# Antibody Fv mutations against a DUF1971 protein

## The starting design

The starting design was an antibody Fv modelled against a DUF1971 domain-containing protein from Qipengyuania mesophila, or possibly one domain of it.

Target sequence: MNAARLETYRTIGPFDERTLPQGLLKEHRLKAGCWGRLDMIAGEVLLVWDDGNGAPVRLGEGDIAVIPPARPHHLEPQCAFSLSIAFQHQF

Starting design: VH: QVQLVESGGGVVQPGRSLRLSCAASGFTFRNSDMHWVRQAPGKGLEWVAVMWPNDYVTDYVDSVKGRFTISRDNSKNTLYLQMNRLRAEDTAVYYCARDPDDDLEYLFSNYDYGLDVWGQGTTVTVSS VL: DIQMTQSPSSLSASVGDRVTITCRASQGIYKELGWYQQKPGKAPKRLIYAASNLQSGVPSRFSGSGSGTEFTLTISSVQPEDFVTYYCLQYYSLPFTFGGGTKVEIK

Predicted complex (target, then binder):
């Protein structure tokens, strides 16, 4: 599955360190059939995989991460930041 | 408060069609994944189909692909299953079920996914 | 497709017994597994979600455990109303699939 086959059905944010939902800082996951797209606007966060597989992904200004369904993860802010989140389905 | 009520079941001959409805209340219907699950007499549960929010592409169990069509009308808070070319093996109680709004579950780090609320079912009998 | 193998298909127990039901997934599903109870003539009712989280309103004698491929539902002290059928459901990937069911019968 590649990003070209995903369609955004909702976008939320932008969030900063004051407005980011606290649940995103703790282990969480997307439901079946749902992908997340994280767009970094400013600053830096780590995307950490909580399944013990793969290294943390460092995301800075302009970086994009795609989060697959069901894979447990959380964010670790590194500094003041701004980011947006898109929820996507495969079509 | 969350309620799903199915209707439209009946007795039909093989090859005929039926349309099932599922009336929803007590939640934001347009944001929820909606599913159909069936149970043949004396048998286990079988997932049939899903309809994602906002009328996006659906998925089906192989045995019904090309014959069944899931759809929704968000203005009426109603889920549908159009069943064409019915076969004896489609005889079952048909349930609609909700998978909770993923935005809320994701943002709050809840693990409450899966089919949490079910309707009472509507019976489809396909016999000669 | 992910196959769910549920065992046993039936069991006999007396009131007060500890009952254990298992489901095995054909591939890893993390914790995306639910347990359901179905009384005769009724819709399934969810007992457990995310392998181990008790649904609100469900008695504490029900518990779930496991992750990956192997999962259990435990009833610590079976009550008269528990002699019904139980199913697991994987909701990790489509199509969703159920285990074959376990009928718990009074001895």
């Amino acid at each position: 599955m590649n990003a070209a086959r995903l369609e955004t059905y909702r976008t939320i944010g932008p969030f900063d360190e004051r407005t980011l939902p606290q649940g995103l800082l703790k282990e969480h996951r997307l439901k079946a059939g749902c992908w997340g797209r994280l767009d970094m606007i400013a600053g830096e966060v780590l995307l950490v995989w909580d399944d013990g597989n793969g290294a943390p992904v460092r995301l800075g200004e302009g970086d994009i991460a795609v989060i697959p369904p069901a894979r447990p993860h959380h964010l670790e802010p590194q500094c003041a930041f701004s980011l947006s989140i898109a929820f996507q389905h495969q079509f | 408060q969350v309620q799903l009520v199915e209707s439209g079941g009946g007795v039909v001959q093989p090859g005929r069609s039926l349309r099932l409805s599922c009336a929803a209340s007590g939640f934001t219907f347009r944001n929820s994944d909606m599913h159909w699950v069936r149970q043949a007499p004396g048998k286990g549960l079988e997932w049939v189909a899903v309809m994602w929010p906002n009328d996006y592409v659906t998925d089906y169990v192989d045995s019904v692909k090309g014959r069944f069509t899931i759809s929704r009308d968000n203005s009426k808070n109603t889920l549908y299953l159009q069943m064409n070319r019915l076969r004896a093996e489609d005889t079952a109680v048909y349930y609609c079920a909700r998978d909770p709004d993923d935005d809320l579950e994701y943002l709050f780090s809840n693990y409450d996914y899966g089919l949490d609320v079910w309707g009472q079912g509507t019976t489809v009998t396909v016999s000669s | 497709d992910i196959q769910m193998t549920q065992s046993p298909s039936s069991l006999s127990a007396s009131v007060g017994d500890r009952v254990t039901i298992t489901c095995r997934a054909s591939q890893g599903i993390y914790k995306e597994l639910g347990w359901y109870q179905q009384k005769p003539g009724k819709a399934p009712k969810r007992l457990i979600y995310a392998a181990s989280n008790l649904q609100s309103g469900v008695p504490s004698r029900f518990s779930g455990s496991g992750s990956g491929t192997e999962f259990t539902l435990t009833i610590s002290s079976v009550q008269p109303e528990d002699f019904v059928t139980y199913y697991c459901l994987q909701y990790y990937s489509l199509p969703f699939t159920f285990g074959g069911g376990t009928k718990v019968e009074i001895k």

All structures and outcomes here came from a structure prediction model, not from measurement, and real binding may differ. Numbering is sequential along each chain. Binder residues are marked VH or VL, and unmarked residues belong to the target.

The Fv sat across a target loop running from Glu27 to Cys34. VH Asp33 and VH Asp99 formed salt bridges with Lys31, VL Glu32 formed one with Arg29, and VH Tyr111 and VH Tyr113 hydrogen-bonded to the loop's backbone. The long CDR-H3 also placed VH Tyr106 against a patch including Leu24, His28 and Phe87. On the flanks, VH Trp52 lay against Gly33 and His89, and VL Tyr30 covered Asp51 and Ala70 to Pro72.

Each trial was built on, and compared with, the best design so far, called the reference.

## Trial 1: VH Asp99Asn, VH Tyr111Phe and VL Tyr92Asp

These three mutations scored below the starting design. In CDR-H3, neutral VH Asn99 lost the salt bridge to Lys31, and VH Phe111, lacking a hydroxyl, gave up the hydrogen bond to the Glu27 backbone and rested on His28. VL Asp92 gained a salt bridge to Arg29 and the pose shifted, but the new pairing apparently did not repay the losses.

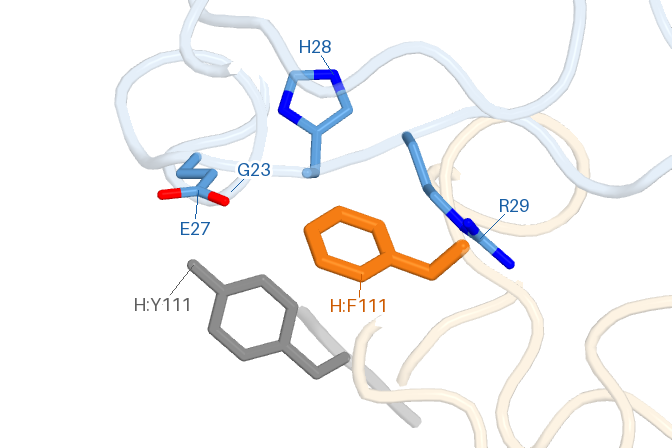
VH Tyr111Phe near Glu27, His28 and Arg29, with the old binder laid onto the new pose, the old side chain gray, the new one orange and target residues blue. In every panel, a dashed line is a polar contact in that particular model; a bond that most other predictions lack is treated as absent in the text.

## Trial 2: VH Tyr106Trp and VL Tyr30Gln

Replacing these two tyrosines was predicted to impair binding. VH Trp106 kept much of the old packing and reached Ile85, but lost the hydrogen bonds to His28 and His73. In CDR-L1, VL Gln30 retained only Pro72. Either loss could have been responsible.

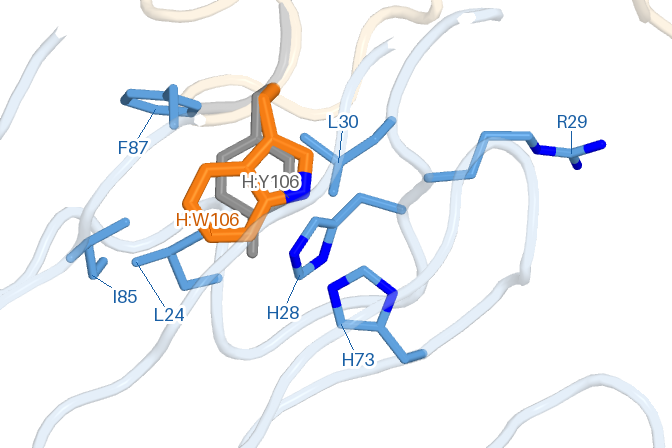
VH Tyr106Trp among Leu24, His28, His73, Ile85 and Phe87.

## Trial 3: VH Tyr56Leu, VH Asp102Glu and VH Tyr113Ser

The calculation disfavored this combination. VH Ser113 lost the tyrosine's hydrogen bond to the Arg29 backbone and its packing along the loop, probably for lack of reach. VH Glu102 kept its charge but no longer bonded to Tyr9, and VH Leu56 only grazed the target. The salt bridge from VH Asp103 to Arg10 also disappeared.

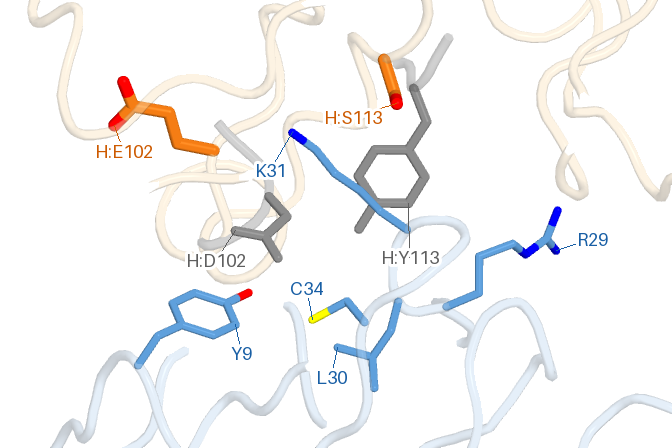
VH Asp102Glu and VH Tyr113Ser beside Tyr9, Arg29, Leu30 and Lys31.

## Trial 4: VH Ser109Gly and VL Tyr30Ile

This double mutant was expected to be a weaker binder. VH Gly109 had no hydroxyl for the Gly23 backbone, although VH Leu107 picked up a backbone hydrogen bond there. VL Ile30 touched Arg29 and Pro72 but offered neither the tyrosine's broad face nor its hydrogen bond to Asp51. VH Tyr113 also lost some packing.

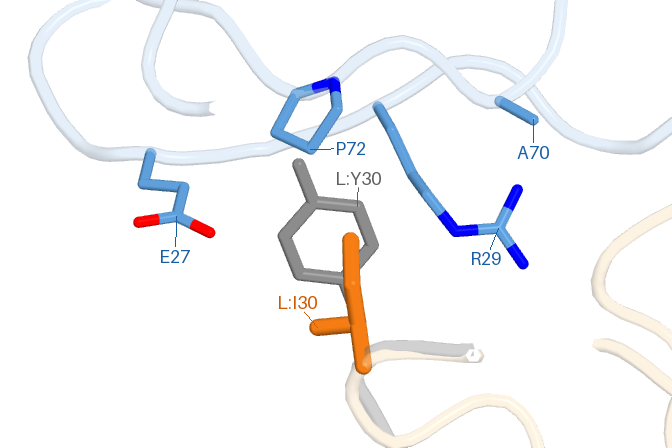
VL Tyr30Ile near Arg29, Ala70 and Pro72, with the old binder laid onto the new pose.

## Trial 5: VH Val57Phe and VL Ser93Ile

With these two larger hydrophobic side chains, the design scored below the reference. VH Phe57 in CDR-H2 met His89 instead of Phe91, while VL Ile93 in CDR-L3 remained at the fringe of Ala32. VH Trp52 gained packing, but CDR-H3 lost polar contacts with Lys31 and Tyr9, including the VH Asp99 salt bridge, which may have outweighed that gain.

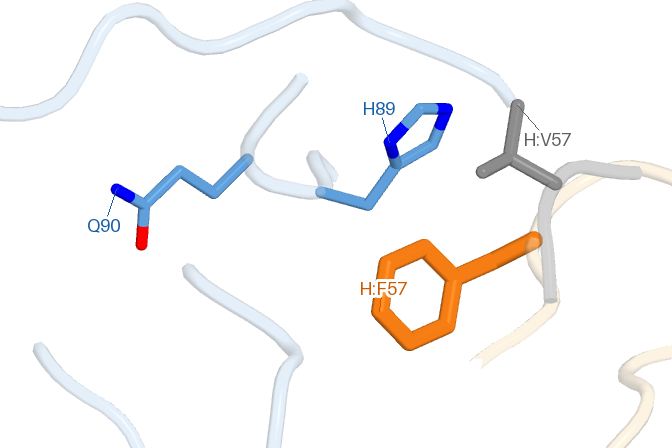
VH Val57Phe near His89 and Gln90, with the old binder laid onto the new pose.

## Trial 6: VH Val57Ile, VL Ala50Ile and VL Phe96Leu

This set was strongly disfavored by the calculation. Previously, VH Val57 had rested on Phe91, VL Phe96 had covered Ala32, and VL Ala50 had just reached Arg29. The mutant could not be placed reliably on the target, so its contacts offered no explanation.

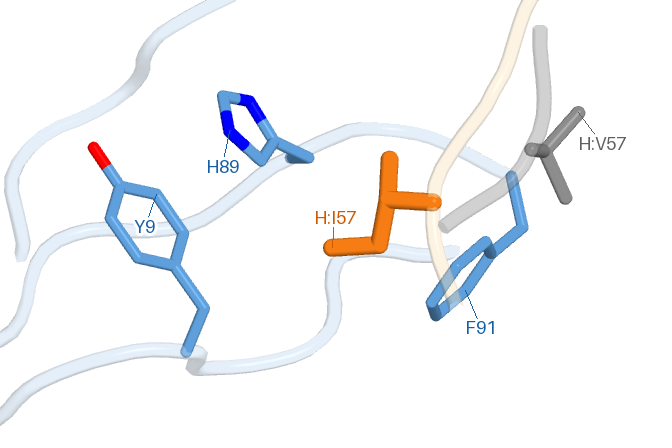
VH Val57Ile with Tyr9, His89 and Phe91.

## Trial 7: VL Tyr30Asp

Aspartate at VL position 30 was predicted to impair binding severely. No dependable pose emerged. The mutation removed a ring spanning Asp51 and Ala70 to Pro72 and introduced a negative charge where the tyrosine had bonded to Asp51, so lost packing and charge repulsion were both plausible causes.

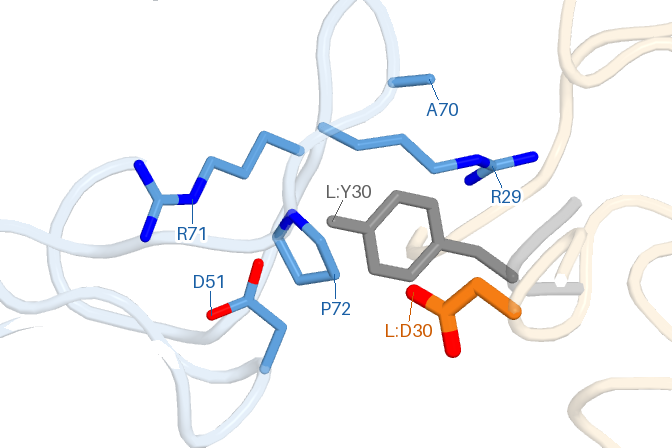
VL Tyr30Asp with Asp51, Ala70, Arg71 and Pro72.

## Trial 8: VH Val57Leu and VL Tyr92Arg

This pair scored far below the reference. The binding mode became too uncertain to interpret. VL Tyr92 had lain against Ala70, and an arginine there might have been repelled by nearby Arg29, but its effect could not be separated from that of VH Val57Leu.

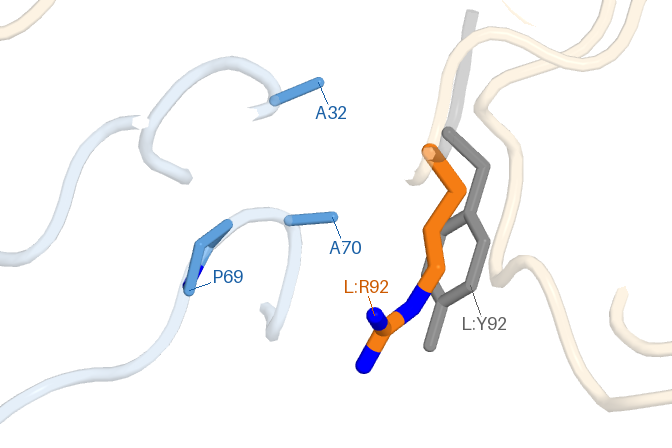
VL Tyr92Arg with Ala32, Pro69 and Ala70.

## Trial 9: VL Leu94Phe

Phenylalanine at VL position 94 was predicted to improve binding. The CDR-L3 leucine had made no consistent target contact, whereas the ring settled against Ala32. Alanine's small side chain leaves the loop accessible, which probably suited a flat aromatic face. This design became the reference.

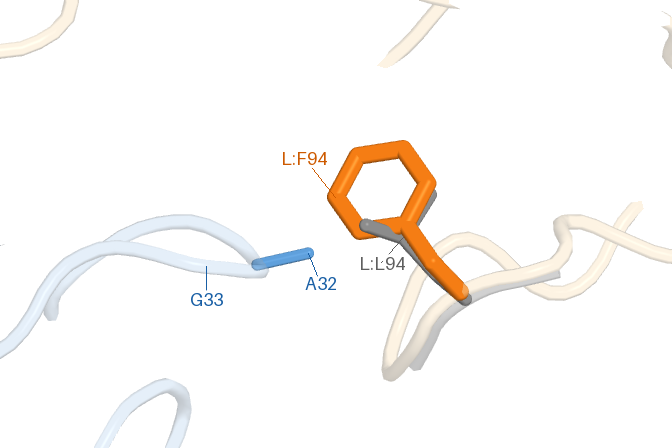
VL Leu94Phe beside Ala32 and Gly33.

## Trial 10: VH Leu104Glu, VL Ala50Tyr and VL Tyr91His

The calculation favored these three mutations over the new reference. VH Glu104 formed a salt bridge with Arg10 from a CDR-H3 position where leucine had found no lasting partner. In CDR-L2, VL Tyr50 lay against Arg29, which alanine had scarcely reached, while VL His91 stayed peripheral. VH Trp52 also spread onto Tyr9, Lys31 and Cys34, and VH Val57 left Phe91.

The charge pair and the added ring were plausible contributors, though neither was tested alone. All three mutations were carried forward.

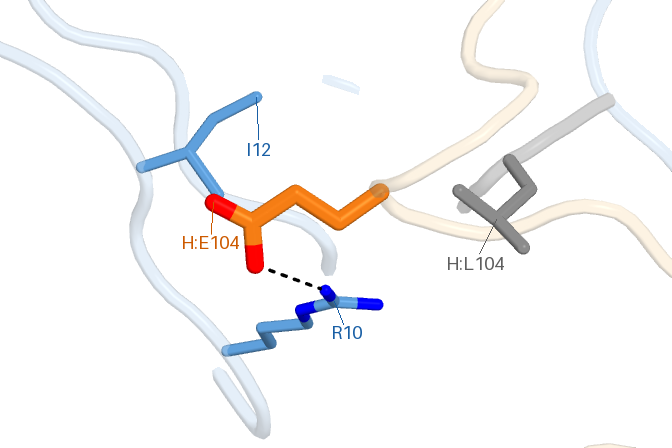
VH Leu104Glu beside Arg10 and Ile12.

## Trial 11: VH Val57Tyr and VL Ser93Trp

With these two aromatic residues, the design was expected to be a stronger binder. VL Trp93 reached Trp35 and Pro69, a nonpolar surface that neither serine nor the isoleucine of trial 5 had engaged. VH Tyr57 kept the His89 contact that valine had by then acquired. Nearby, VH Tyr56 gained a backbone hydrogen bond to His89, and VL Phe94 extended onto Gly33.

The indole's reach was a reasonable explanation, but the result belonged to the pair. Both mutations entered the reference.

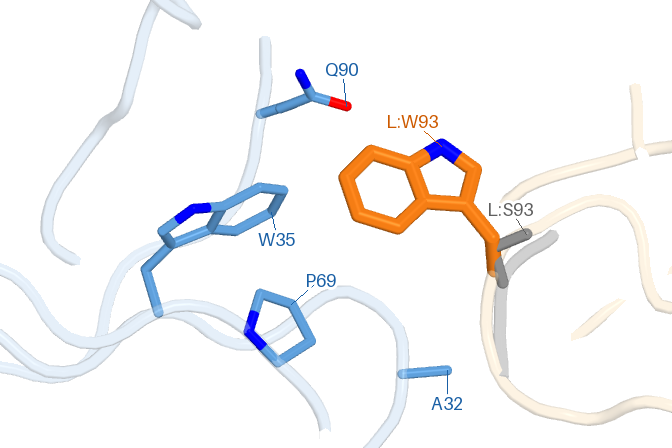
VL Ser93Trp near Ala32, Trp35, Pro69 and Gln90.

## Trial 12: VH Trp52Thr, VH Tyr56Gln and VH Tyr57Leu

A design without these three CDR-H2 rings scored below the reference. VH Trp52 had spanned Tyr9, Lys31, Gly33, Cys34 and His89, and threonine held none of them. VH Leu57 only brushed His89 and Gln90. VH Gln56 preserved both the Tyr9 packing and the backbone bond to His89, suggesting that the cost lay at the other two positions.

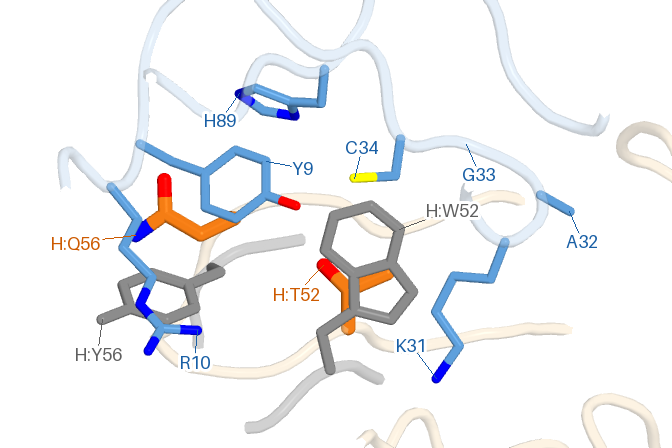
VH Trp52Thr and VH Tyr56Gln near Tyr9, Lys31, Cys34 and His89.

## Trial 13: VH Trp52Leu

The leucine variant was expected to be a much weaker binder. VH Leu52 kept Gly33 and His89 but lost Tyr9, Lys31 and Cys34. The VH Tyr56 backbone bond and some VH Phe108 packing went too, suggesting that the tryptophan helped seat the wider interface. The contacts did not explain why this mutation fared worse than the triple change in trial 12.

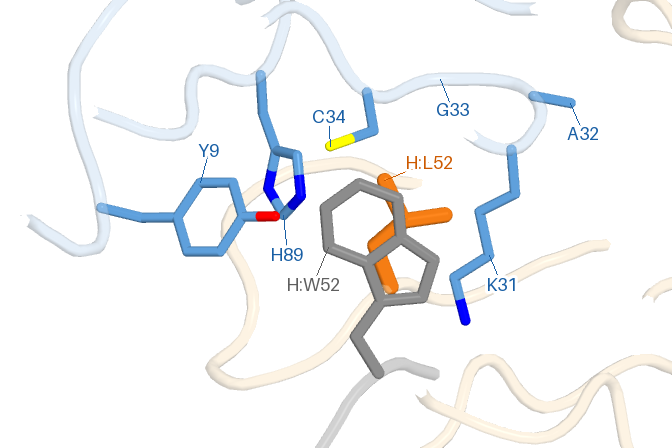
VH Trp52Leu among Tyr9, Lys31, Gly33, Cys34 and His89.

## Trial 14: VH Trp52Tyr

Tyrosine at the same position scored far below the reference. It touched Lys31 and hydrogen-bonded to the Ala32 backbone, but lost the tryptophan's other partners. VH Tyr111 and VH Tyr113 also lost their bonds to the backbones of Glu27 and Arg29. Aromatic character alone seemed insufficient, and the size and shape of the indole probably mattered.

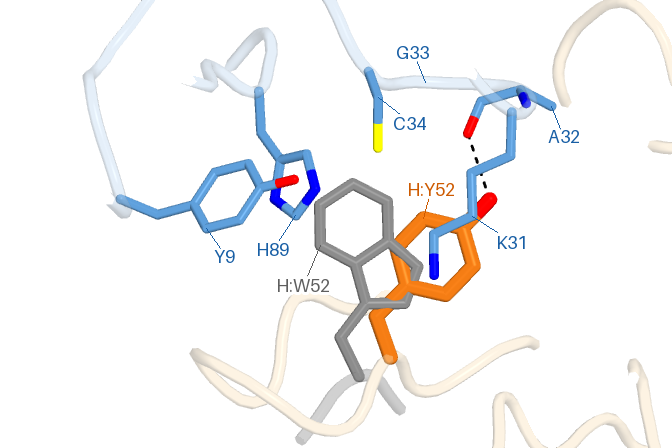
VH Trp52Tyr near Tyr9, Lys31, Ala32 and His89.

## Trial 15: VH Phe108His

This CDR-H3 mutation was predicted to impair binding. In the reference, VH Phe108 nestled among Ile12, Gly23, Leu24, His28 and Phe87, overlapping the patch first occupied by VH Tyr106. Histidine left that site and made only glancing contact with Arg10. Its smaller, more polar ring was probably a poor match for a largely hydrophobic surface.

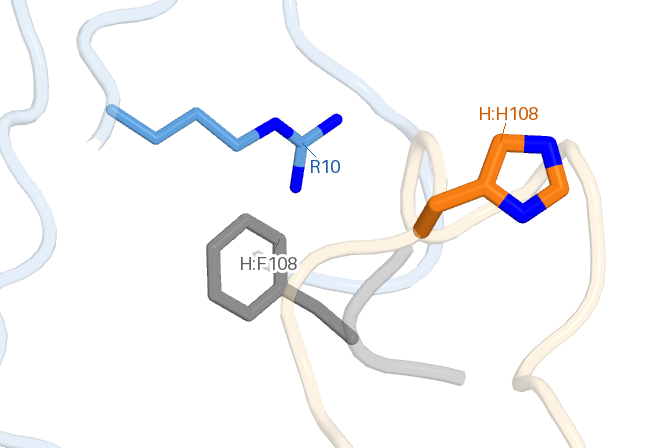
VH Phe108His near Arg10, with the old binder laid onto the new pose.

## Trial 16: VL Tyr30Leu

The calculation strongly disfavored leucine at this CDR-L1 position. It retained Ala70 but lost Asp51, Arg71 and Pro72, and VL Trp93 came away from Pro69. The reference tyrosine no longer showed a hydrogen bond to Asp51, so its value appeared to lie in broad coverage that a branched aliphatic side chain could not supply.

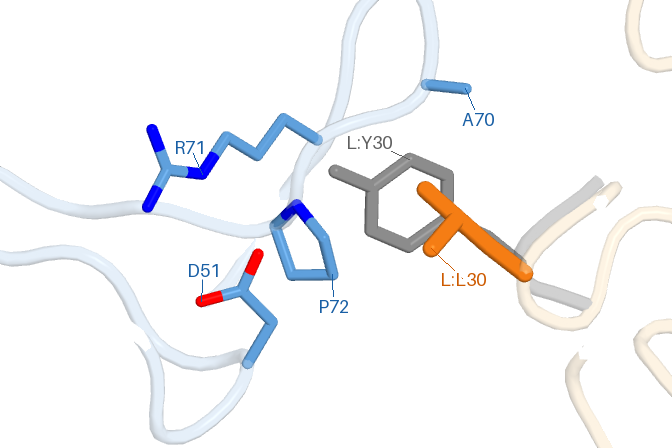
VL Tyr30Leu beside Asp51, Ala70, Arg71 and Pro72.

## Trial 17: VH Tyr56Val and VL Glu32Val

Introducing these two valines was predicted to impair binding greatly. VH Val56 maintained the Tyr9 contact and the backbone bond to His89. VL Val32, however, lost both the salt bridge and the packing with Arg29 and hardly reached Ala70. The missing charge pair was the likelier cause, although no single mutant confirmed it.

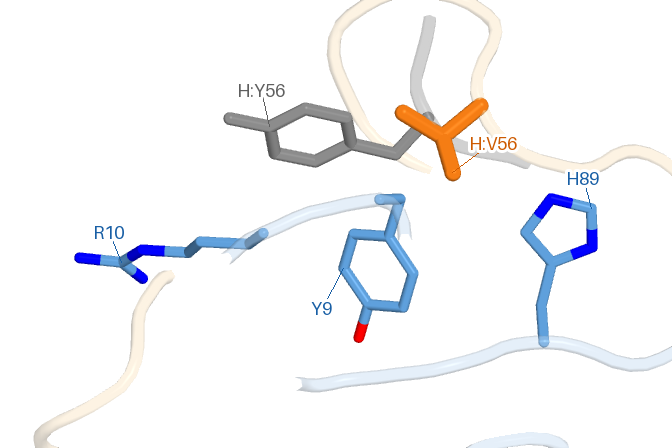
VH Tyr56Val near Tyr9, Arg10 and His89.

## Trial 18: VH Trp52Tyr, VL Tyr50Ala and VL Trp93Ser

Combining VH Trp52Tyr with two reversions to starting residues gave a design that scored far below the reference. VH Tyr52 again bonded to the Ala32 backbone while covering little else. VL Ala50 withdrew to the edge of Arg29, and VL Ser93 lost Trp35 and Pro69. Because VH Trp52Tyr was already strongly disfavored alone, the cost of the reversions remained unknown.

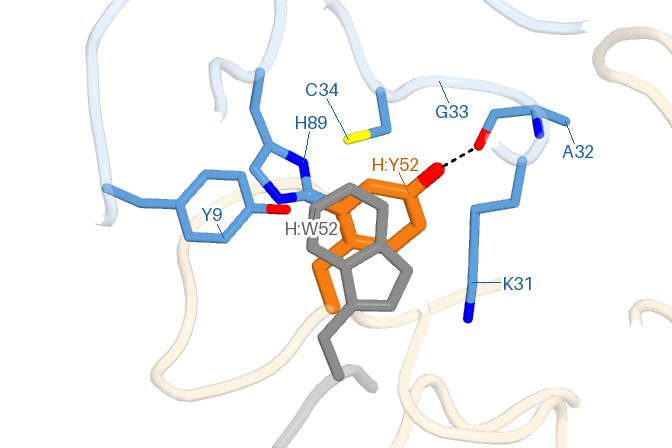
VH Trp52Tyr among Tyr9, Ala32, Gly33 and His89.

## The final design

The best design was the one from trial 11, which was expected to be a much stronger binder than the start and had a confidently predicted interface. It carried VH Val57Tyr, VH Leu104Glu, VL Ala50Tyr, VL Tyr91His, VL Ser93Trp and VL Leu94Phe.

Final design: VH: QVQLVESGGGVVQPGRSLRLSCAASGFTFRNSDMHWVRQAPGKGLEWVAVMWPNDYYTDYVDSVKGRFTISRDNSKNTLYLQMNRLRAEDTAVYYCARDPDDDEEYLFSNYDYGLDVWGQGTTVTVSS VL: DIQMTQSPSSLSASVGDRVTITCRASQGIYKELGWYQQKPGKAPKRLIYYASNLQSGVPSRFSGSGSGTEFTLTISSVQPEDFVTYYCLQHYWFPFTFGGGTKVEIK

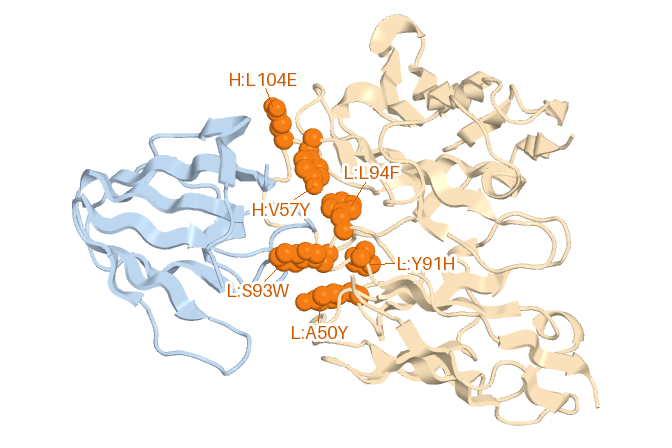
The whole final complex, with the target pale blue, the binder pale orange and side chains that differ from the start as orange spheres.

## What this target wants from a binder

The predictions favored broad aromatic side chains around the target's Glu27 to Cys34 loop. Single mutations gave the clearest support: VH Trp52 bridging Tyr9, the loop and His89; VL Tyr30 across Asp51 and Ala70 to Pro72; VH Phe108 in the hydrophobic patch around Leu24 and Phe87; and VL Phe94 over Ala32. VL Trp93 against Trp35 and Pro69, VL Tyr50 against Arg29 and VH Tyr57 against His89 were favored only as parts of combinations.

The favored design also met the target's basic residues with acids, pairing VL Glu32 with Arg29, VH Asp33 and VH Asp102 with Lys31, and VH Glu104 with Arg10. VH Tyr111 and VH Tyr113 supplied hydrogen bonds to the loop backbone. None of these positions was tested in isolation.

The calculations argued against shrinking VH Trp52, even to tyrosine, replacing VL Tyr30 with an aliphatic, amide or acidic side chain, and making VH Phe108 more polar. Combinations that removed an acid facing Arg29 or Lys31, or a hydroxyl bonded to the target backbone, were also disfavored. Extra bulk was not enough in itself: it was favored in designs where it reached new target surface and left most of the surrounding contacts intact.